Researcher: Which surface does the binder cover on this target, an EFTu/EF1A C-terminal domain-containing translation elongation factor protein?

Target: MKKIAGVSLYFLTEAEGGQKGLITEDFSTPVVFDVDQDLRFGLWSVVVKLHCKPSELRQAQGELYYLFHDSTEVPHHLLEPGNTFSLKTNRTIAKGRIESIIEK

Starting minibinder: DEFYREAKELAKEALGDDNLELLRISWPVVLQNYDTGYTGEAIAYLYRDKNGKRWLVFAYYKDGKVEVEIVPLN

The predicted pose of the binder on its target:
């Protein structure tokens, strides 16, 4: 079952610890939810589909779902409006919030 | 086993800490990292260092060698 969330994102500047440049295309990356900083439900990659390029204020809207959404271990329950998260690789790329649930 | 040991040694070297405590393993995760140029699967290790700070270590093979990407969790 593929649960799709609408999200808002802020892409950190290099000075803030973010990656060089600005992501302008869809991407996949691990997600850490603020309510699960201990990774009790594991670390999982998400697919992020941007509605458009980030603004001059480094803000974007998009859609997010777990890459391995068919796994029974994926914590779809964390996709809940109001939950905030970080997208992480060797840097914290972006911070975001779940704004809505588009598909269950 | 050899992959885990090598990834841990790389993490110890990068973080300057001989006593990293493994808290959690997650796999597979997928990285699409434009900074490093790596796109692919990885194993994620969550470590605690001697000061109590937590780190995500993403480990994968690149050109036949173990590579790591490290980011603070907090």
């Amino acid at each position: 079952m593929k649960k799709i969330a609408g999200v808002s994102l802020y892409f950190l500047t290099e000075a803030e610890g973010g990656q060089k440049g600005l992501i302008t295309e869809d991407f996949s990356t691990p997600v850490v939810f603020d309510v699960d900083q201990d990774l009790r439900f594991g670390l999982w990659s998400v697919v992020v589909k941007l509605h458009c390029k980030p603004s001059e204020l480094r803000q974007a809207q998009g859609e997010l779902y777990y890459l391995f959404h068919d796994s029974t271990e994926v914590p779809h329950h964390l996709l809940e409006p109001g939950n905030t998260f970080s997208l992480k690789t060797n840097r914290t790329i972006a911070k975001g919030r779940i704004e809505s649930i588009i598909e269950k | 086993d050899e992959f885990y040991r090598e990834a841990k040694e790389l993490a110890k070297e990068a973080l300057g800490d001989d006593n990293l405590e493994l808290l959690r393993i997650s796999w597979p995760v997928v990285l699409q990292n434009y900074d490093t140029g790596y796109t692919g699967e990885a194993i994620a290790y969550l470590y605690r260092d001697k000061n109590g700070k937590r780190w995500l270590v993403f480990a994968y093979y690149k050109d036949g060698k173990v590579e790591v990407e490290i980011v603070p969790l907090n």

Modeller: It covers a face of strands and loops, with hydrophobic target residues Pro30, Val32, Leu39 and Leu43 alongside polar Gln37, Asp38 and the stretch from Lys88 to Arg91. Every structure and outcome here is predicted, with no binding measurements involved.

Researcher: Each trial is compared with the parent, the best design so far. The first changes strand residues Arg24 to Lys and Gln32 to Thr, and loop residue Leu73 to Gln. What happens?

Modeller: The modelled interface improves, and all three substitutions carry forward. Gln73 keeps leucine's contact with target Val32, while its amide adds hydrogen bonds to target Gln37 and Lys88. Lys24 still touches target Leu39 but loses arginine's hydrogen bond, and Thr32 preserves the contacts with target Phe27 and Ser28. Gln73 plausibly helps, but its effect is not isolated.

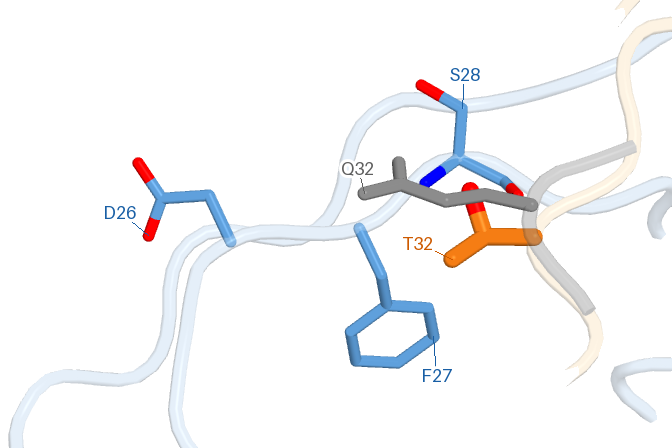
Gln32 to Thr, with the old side chain gray, the new one orange, and target Asp26, Phe27 and Ser28 blue. Only one of the repeated predictions is pictured each time, with dashes for its possible hydrogen bonds; the text counts only contacts that most of the models share.

Researcher: What about Leu31 to His and Leu46 to Phe in the strands, with Asp35 to Asn in a loop?

Modeller: The modelled interface deteriorates sharply. Neutral Asn35 cannot keep aspartate's salt bridge to target Arg91, and His31 loses leucine's contact with target Pro30. Phe46 reaches target Leu39 and Leu43, but the binder shifts and its Ser26 leaves that leucine pair's Leu43. Any of the three could contribute.

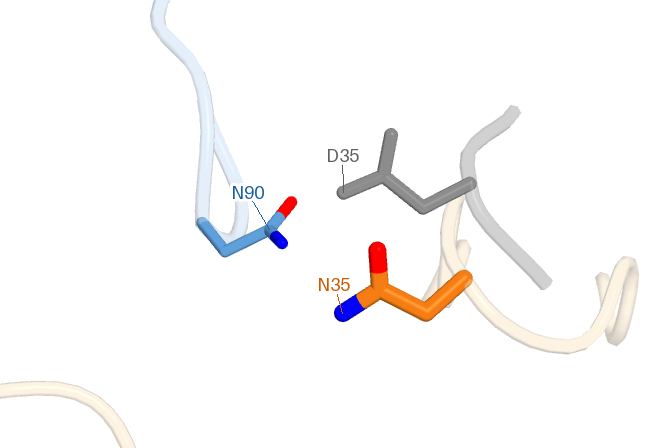
Asp35 to Asn near target Asn90, with the old binder overlaid on the new pose.

Researcher: And Pro28 to Val in a loop, Leu56 to Tyr in strand 4 and Val71 to Gln in strand 5?

Modeller: A large deterioration follows, with no reliable placement of the binder. In the parent, Pro28 rests on target Phe68, Val71 lies along target Lys88 to Arg91, and Leu56 only grazes the surface. The new contacts are unknown, so the cause stays open.

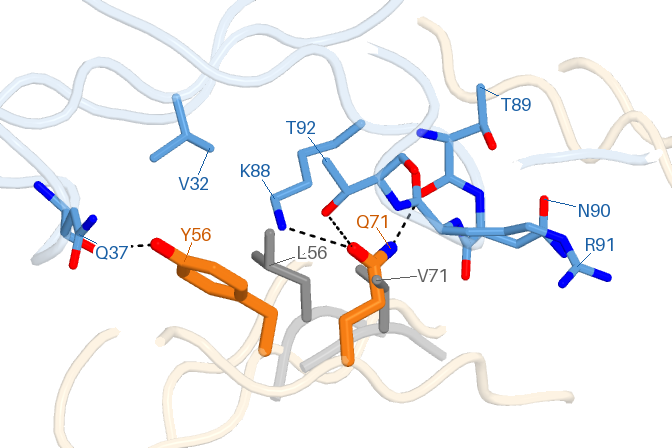
Val71 to Gln and Leu56 to Tyr, with target Val32, Gln37 and Lys88 through Thr92.

Researcher: How do Val29 to Lys and Val30 to Phe in strand 2 fare, together with Gln73 to Leu?

Modeller: The modelled interface deteriorates greatly, and the pose becomes uncertain. Lysine puts a charge where Val29 meets hydrophobic target Pro30 and Leu43, phenylalanine adds bulk where Val30 meets target Leu67 and Phe68, and leucine lacks Gln73's hydrogen-bonding amide. Each is a possible cost.

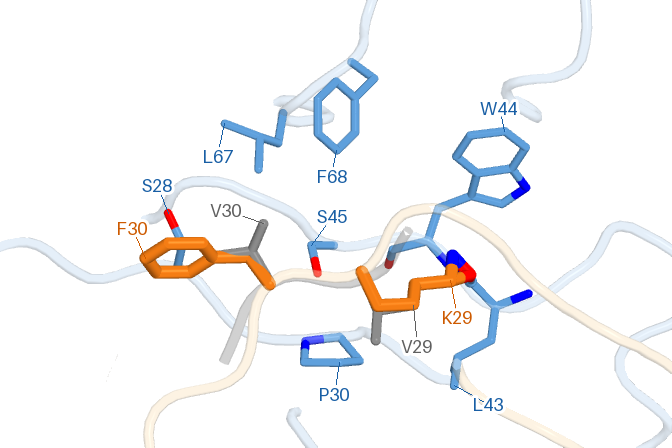
Val30 to Phe and Val29 to Lys, with target Pro30, Leu43, Leu67 and Phe68.

Researcher: What comes of three loop substitutions, Trp27 to Lys, Tyr34 to Val and Thr36 to Asp?

Modeller: They improve the modelled interface, giving a new parent. Lys27 forms a salt bridge with target Glu73, where tryptophan has no lasting contact. Val34 trades tyrosine's contact with target Ile23 for target Gln19, Thr89 and Arg91, and its backbone hydrogen-bonds to target Asn90. Position 36 stays unengaged.

Binder Thr32 and Asp35 also gain hydrogen bonds to target Asn90, while binder Val30 loses its bond to target Ser45. The grip seems to move toward the target's Asn90 loop, though no single substitution can take credit.

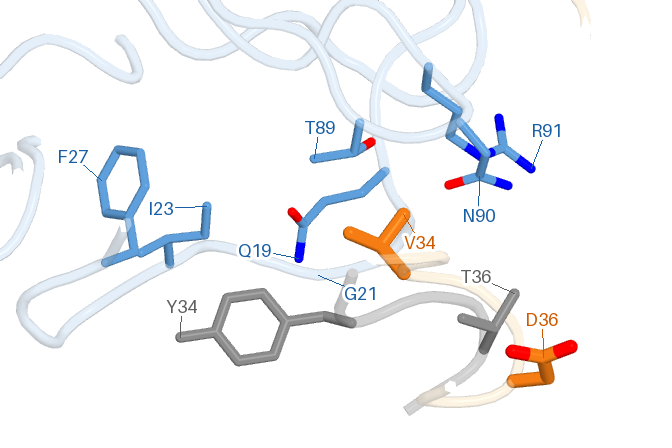
Tyr34 to Val and Thr36 to Asp, with target Gln19, Ile23, Thr89, Asn90 and Arg91.

Researcher: And Tyr38 to Trp alone, in strand 3?

Modeller: The modelled interface improves, so Trp38 joins the parent. Neither ring makes a consistent contact with the target. Binder Leu46 gains packing against target Leu39, which suggests an indirect effect, but the contacts do not show how it arises.

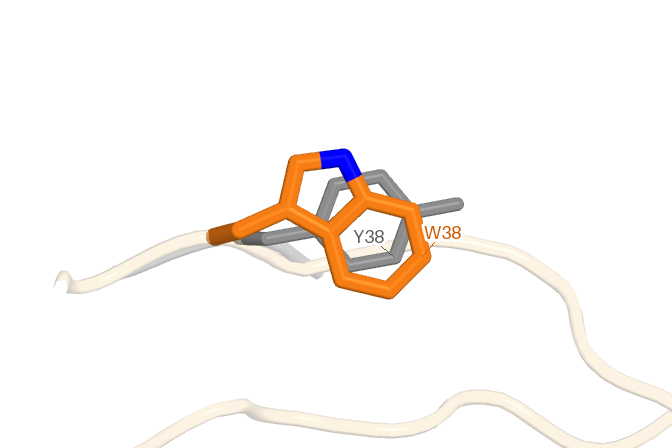
Tyr38 to Trp, with no target residue near enough to draw.

Researcher: What happens with Lys24 to Arg, Val34 to Phe and Gln73 to Leu?

Modeller: This trial brings a steep deterioration. Arg24 gains hydrogen bonds to the backbone of target Asp38 and Leu39, but Leu73 gives up those to target Gln37 and Lys88. Phe34 reaches target Ile23, Phe27 and Ile93, while both it and Thr32 lose their backbone bonds to target Asn90. The losses apparently outweigh the gains.

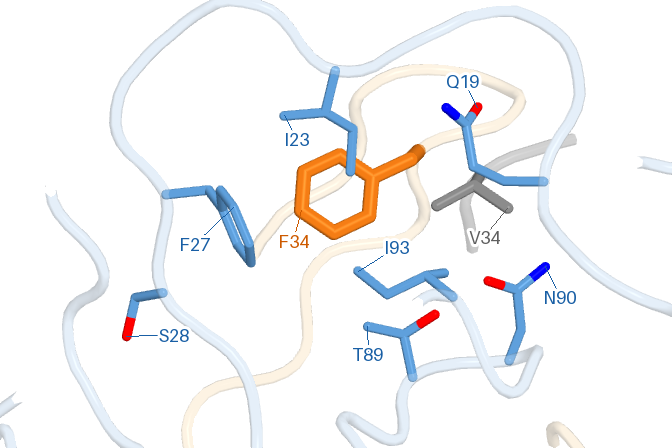
Val34 to Phe, with target Gln19, Ile23, Phe27, Thr89, Asn90 and Ile93.

Researcher: And Val34 to Phe by itself?

Modeller: The modelled interface deteriorates, though less. The ring makes the same contacts, and the same two bonds to target Asn90 disappear, so its bulk may hold the binder backbone away from that loop. The previous trial's larger drop suggests an added cost from Arg24, Leu73 or both.

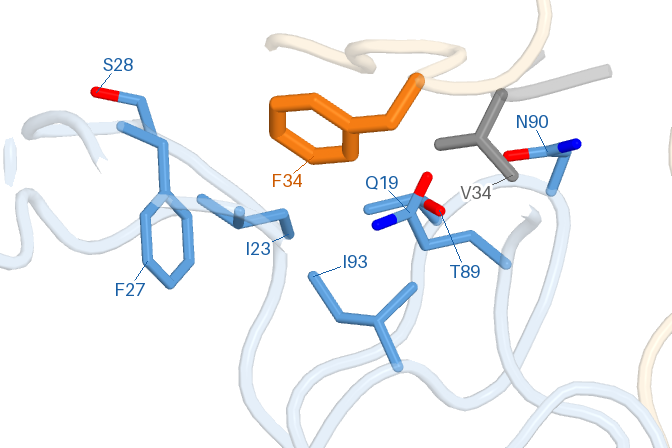
Val34 to Phe alone, with target Gln19, Ile23, Phe27, Thr89, Asn90 and Ile93.

Researcher: What does Thr32 to Ser do in strand 2?

Modeller: The modelled interface is essentially unchanged, and the parent keeps threonine. Serine retains the bond to target Asn90 and touches target Thr89. That bond joins two backbones, which probably explains why threonine's methyl group is dispensable.

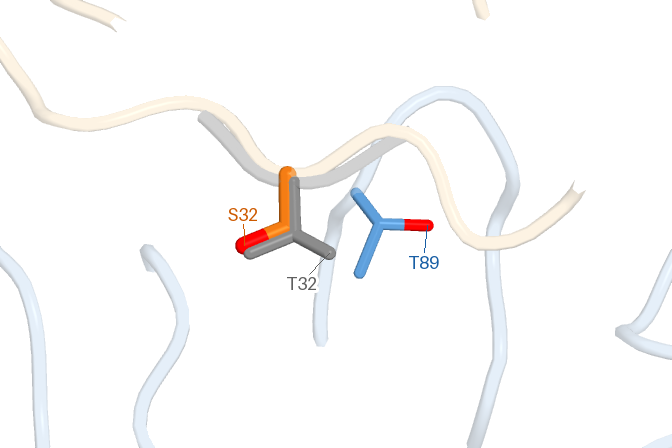
Thr32 to Ser beside target Thr89.

Researcher: How about Glu2 to Arg in the helix, with Asn33 to Arg and Val71 to Ala in the strands?

Modeller: There is a severe deterioration. Position 2 has no stable target contact either way. Arg33 loses asparagine's hydrogen bond to target Asn90, and little Ala71 only brushes the loop that valine packs against. Binder Thr32, Val34 and Asp35 also lose their bonds to target Asn90, suggesting that these contacts depend on one another.

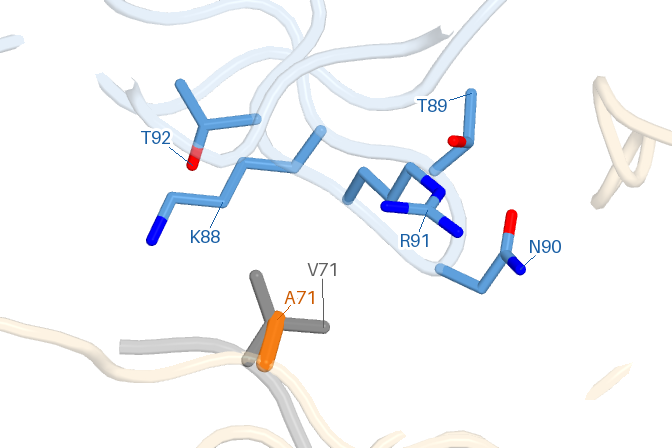
Val71 to Ala, with target Lys88 through Thr92.

Researcher: And Val34 to Asn and Asp35 to Glu, plus Phe58 to Ala in strand 4?

Modeller: The modelled interface deteriorates badly, leaving no dependable pose. Asn34 makes a packing side chain polar, Glu35 lengthens the one paired with target Arg91, and Ala58 removes the ring lying on target Leu43. Their effects cannot be separated.

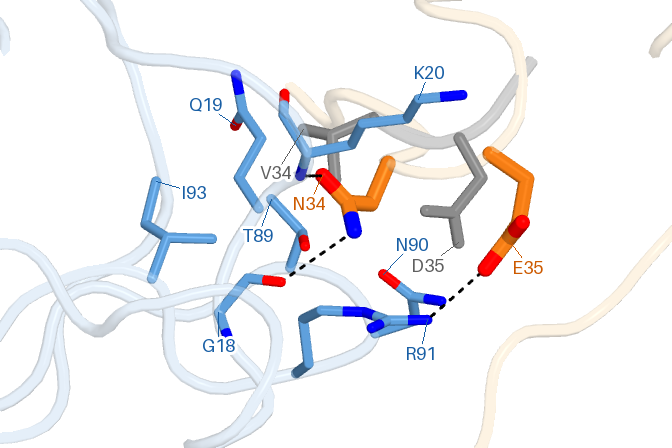
Val34 to Asn and Asp35 to Glu, with target Gln19, Thr89, Asn90 and Arg91.

Researcher: What about Phe58 to Arg on its own?

Modeller: That substitution alone causes a large deterioration, and the binder can no longer be placed with confidence. Phenylalanine offers target Leu43 a broad nonpolar face. Position 58 probably needs that surface, which neither charged arginine nor the earlier alanine supplies.

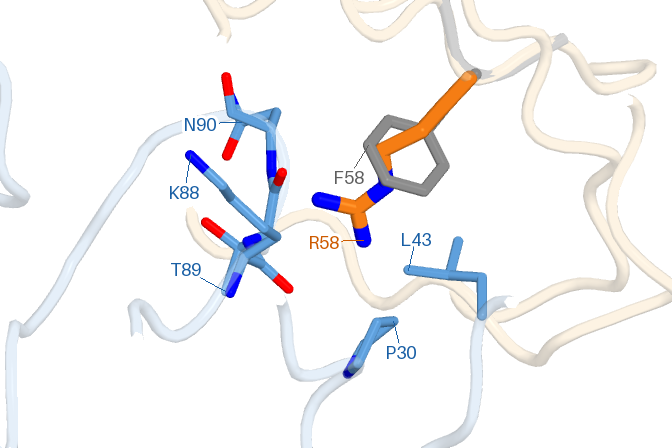
Phe58 to Arg, overlaid on the earlier design's pose, with target Pro30, Leu43 and Lys88 through Asn90.

Researcher: What follows from Asp35 to Glu, Leu56 to Phe and Val71 to Ile?

Modeller: The modelled interface deteriorates heavily, with no trustworthy pose. In the parent, Asp35 bonds to target Asn90 and Arg91, Val71 packs against both, and Leu56 meets target Lys88. Each replacement keeps its charge or hydrophobicity but is larger, so crowding along this stretch is a reasonable guess.

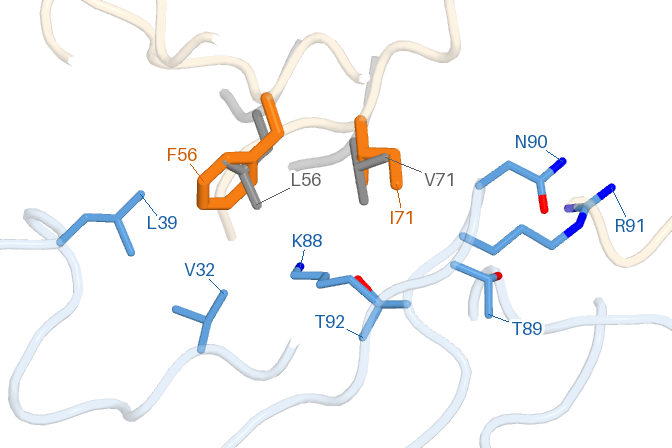
Val71 to Ile and Leu56 to Phe, with target Val32, Leu39 and Lys88 through Thr92.

Researcher: And the strand substitutions Val30 to Glu, Arg54 to Leu and Leu56 to Lys?

Modeller: The deterioration is large, and the binder's position is unresolved. Leu54 cannot replace arginine's salt bridge to target Asp38, and Lys56 might repel target Lys88, which leucine rests against. Val30 hardly meets the target in the parent, so glutamate's part is unclear.

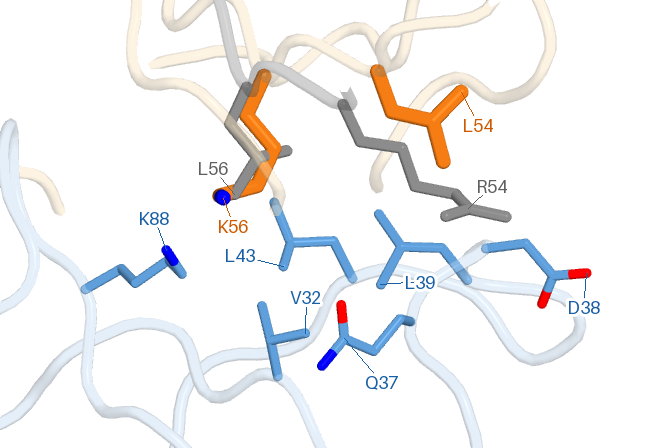
Leu56 to Lys and Arg54 to Leu, with target Val32, Gln37, Asp38, Leu39 and Lys88.

Researcher: What if three neighbours change, Asn33 to Pro, Val34 to Phe and Asp35 to Tyr?

Modeller: The modelled interface deteriorates sharply. All three positions lose their hydrogen bonds to target Asn90, as does binder Thr32, and the salt bridge to target Arg91 goes. Tyr35 finds target Gln19, Leu22 and Ile23 instead, apparently a poor exchange for that polar network.

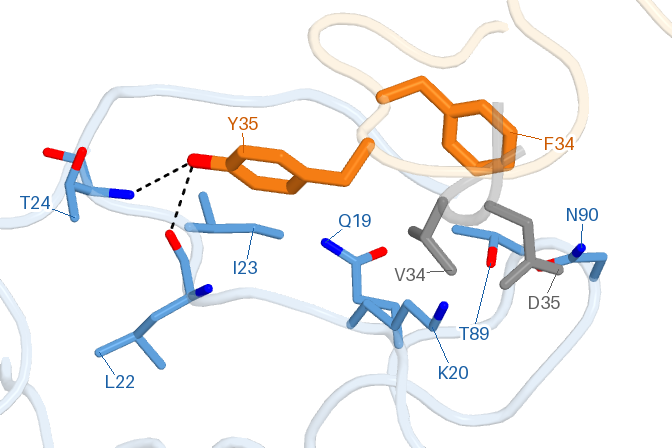
Val34 to Phe and Asp35 to Tyr, with target Gln19, Leu22, Ile23 and Thr89, and the old binder overlaid on the new pose.

Researcher: How does Val34 to Leu compare with the parent?

Modeller: Its modelled interface deteriorates. Leucine keeps the backbone bond to target Asn90 and the contact with target Gln19, but exchanges target Thr89 and Arg91 for Ile93. Binder Thr32 loses its own bond to target Asn90. Together with phenylalanine's result, this suggests that compact, beta-branched valine fits better than larger hydrophobic residues.

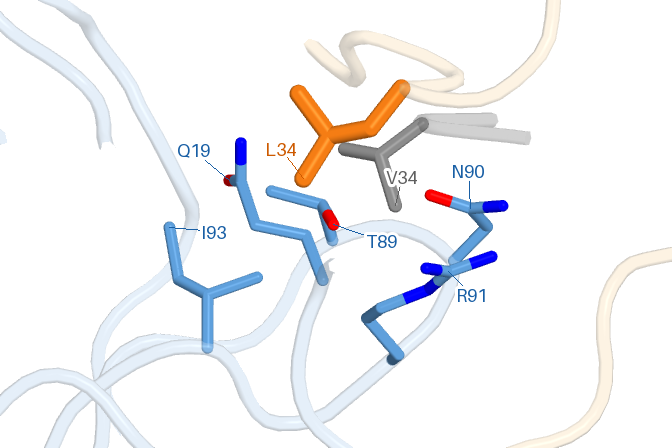
Val34 to Leu, with target Gln19, Thr89, Asn90, Arg91 and Ile93.

Researcher: And Lys24 to Leu, in strand 1?

Modeller: The modelled interface deteriorates here too. Both side chains touch target Leu39, so the local contacts do not explain it. Elsewhere, binder Leu46 leaves target Asp38 and Leu39, and binder Thr32 loses its bond to target Asn90, so the effect may be indirect.

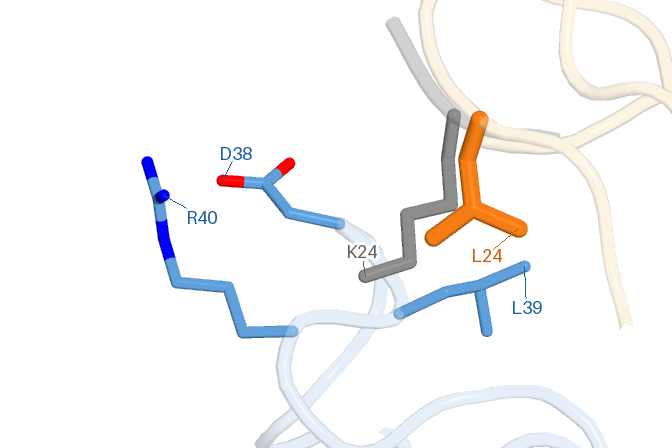
Lys24 to Leu, with target Asp38, Leu39 and Arg40.

Researcher: Which design is best overall?

Modeller: The parent from the Tyr38 to Trp trial, which also carries Arg24 to Lys, Trp27 to Lys, Gln32 to Thr, Tyr34 to Val, Thr36 to Asp and Leu73 to Gln. Its interface is confidently predicted and greatly improved over the start.

Final sequence: DEFYREAKELAKEALGDDNLELLKISKPVVLTNVDDGWTGEAIAYLYRDKNGKRWLVFAYYKDGKVEVEIVPQN

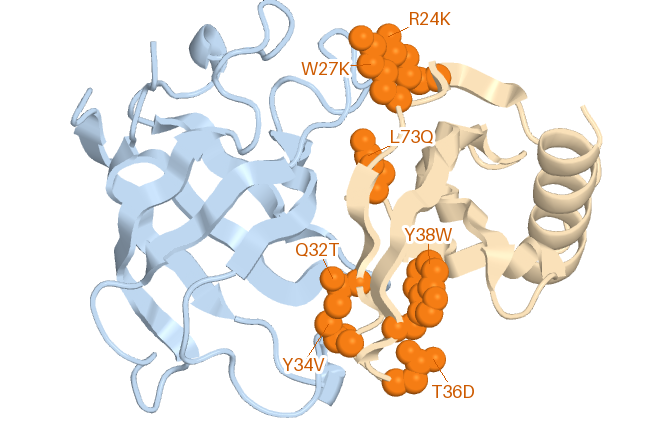
The whole final complex, with the target pale blue, the binder pale orange, and side chains that differ from the start as orange spheres.

Researcher: So what does this target want from a binder?

Modeller: The predictions favor a close fit around target Lys88 through Arg91. On the binder, that means backbone hydrogen bonds from Thr or Ser at 32, a compact Val34 and Pro72, short polar side chains at Asn33 and Asp35, and packing from Leu56 and Val71. They also favor nonpolar cover for target Leu43, from Val29 and especially Phe58.

Around these, binder Lys27 and Arg54 pair with target Glu73 and Asp38, and binder Gln73 hydrogen-bonds to target Gln37, although the evidence for these, as for most positions, comes from combined substitutions. Lysine is preferred to leucine at 24, and tryptophan to tyrosine at 38, for less clear reasons.

The predictions argue against arginine at 58, larger residues at 34, and combinations that remove salt bridges or put charges at hydrophobic contacts. Extra packing elsewhere does not appear to repay the loss of hydrogen bonds to target Asn90.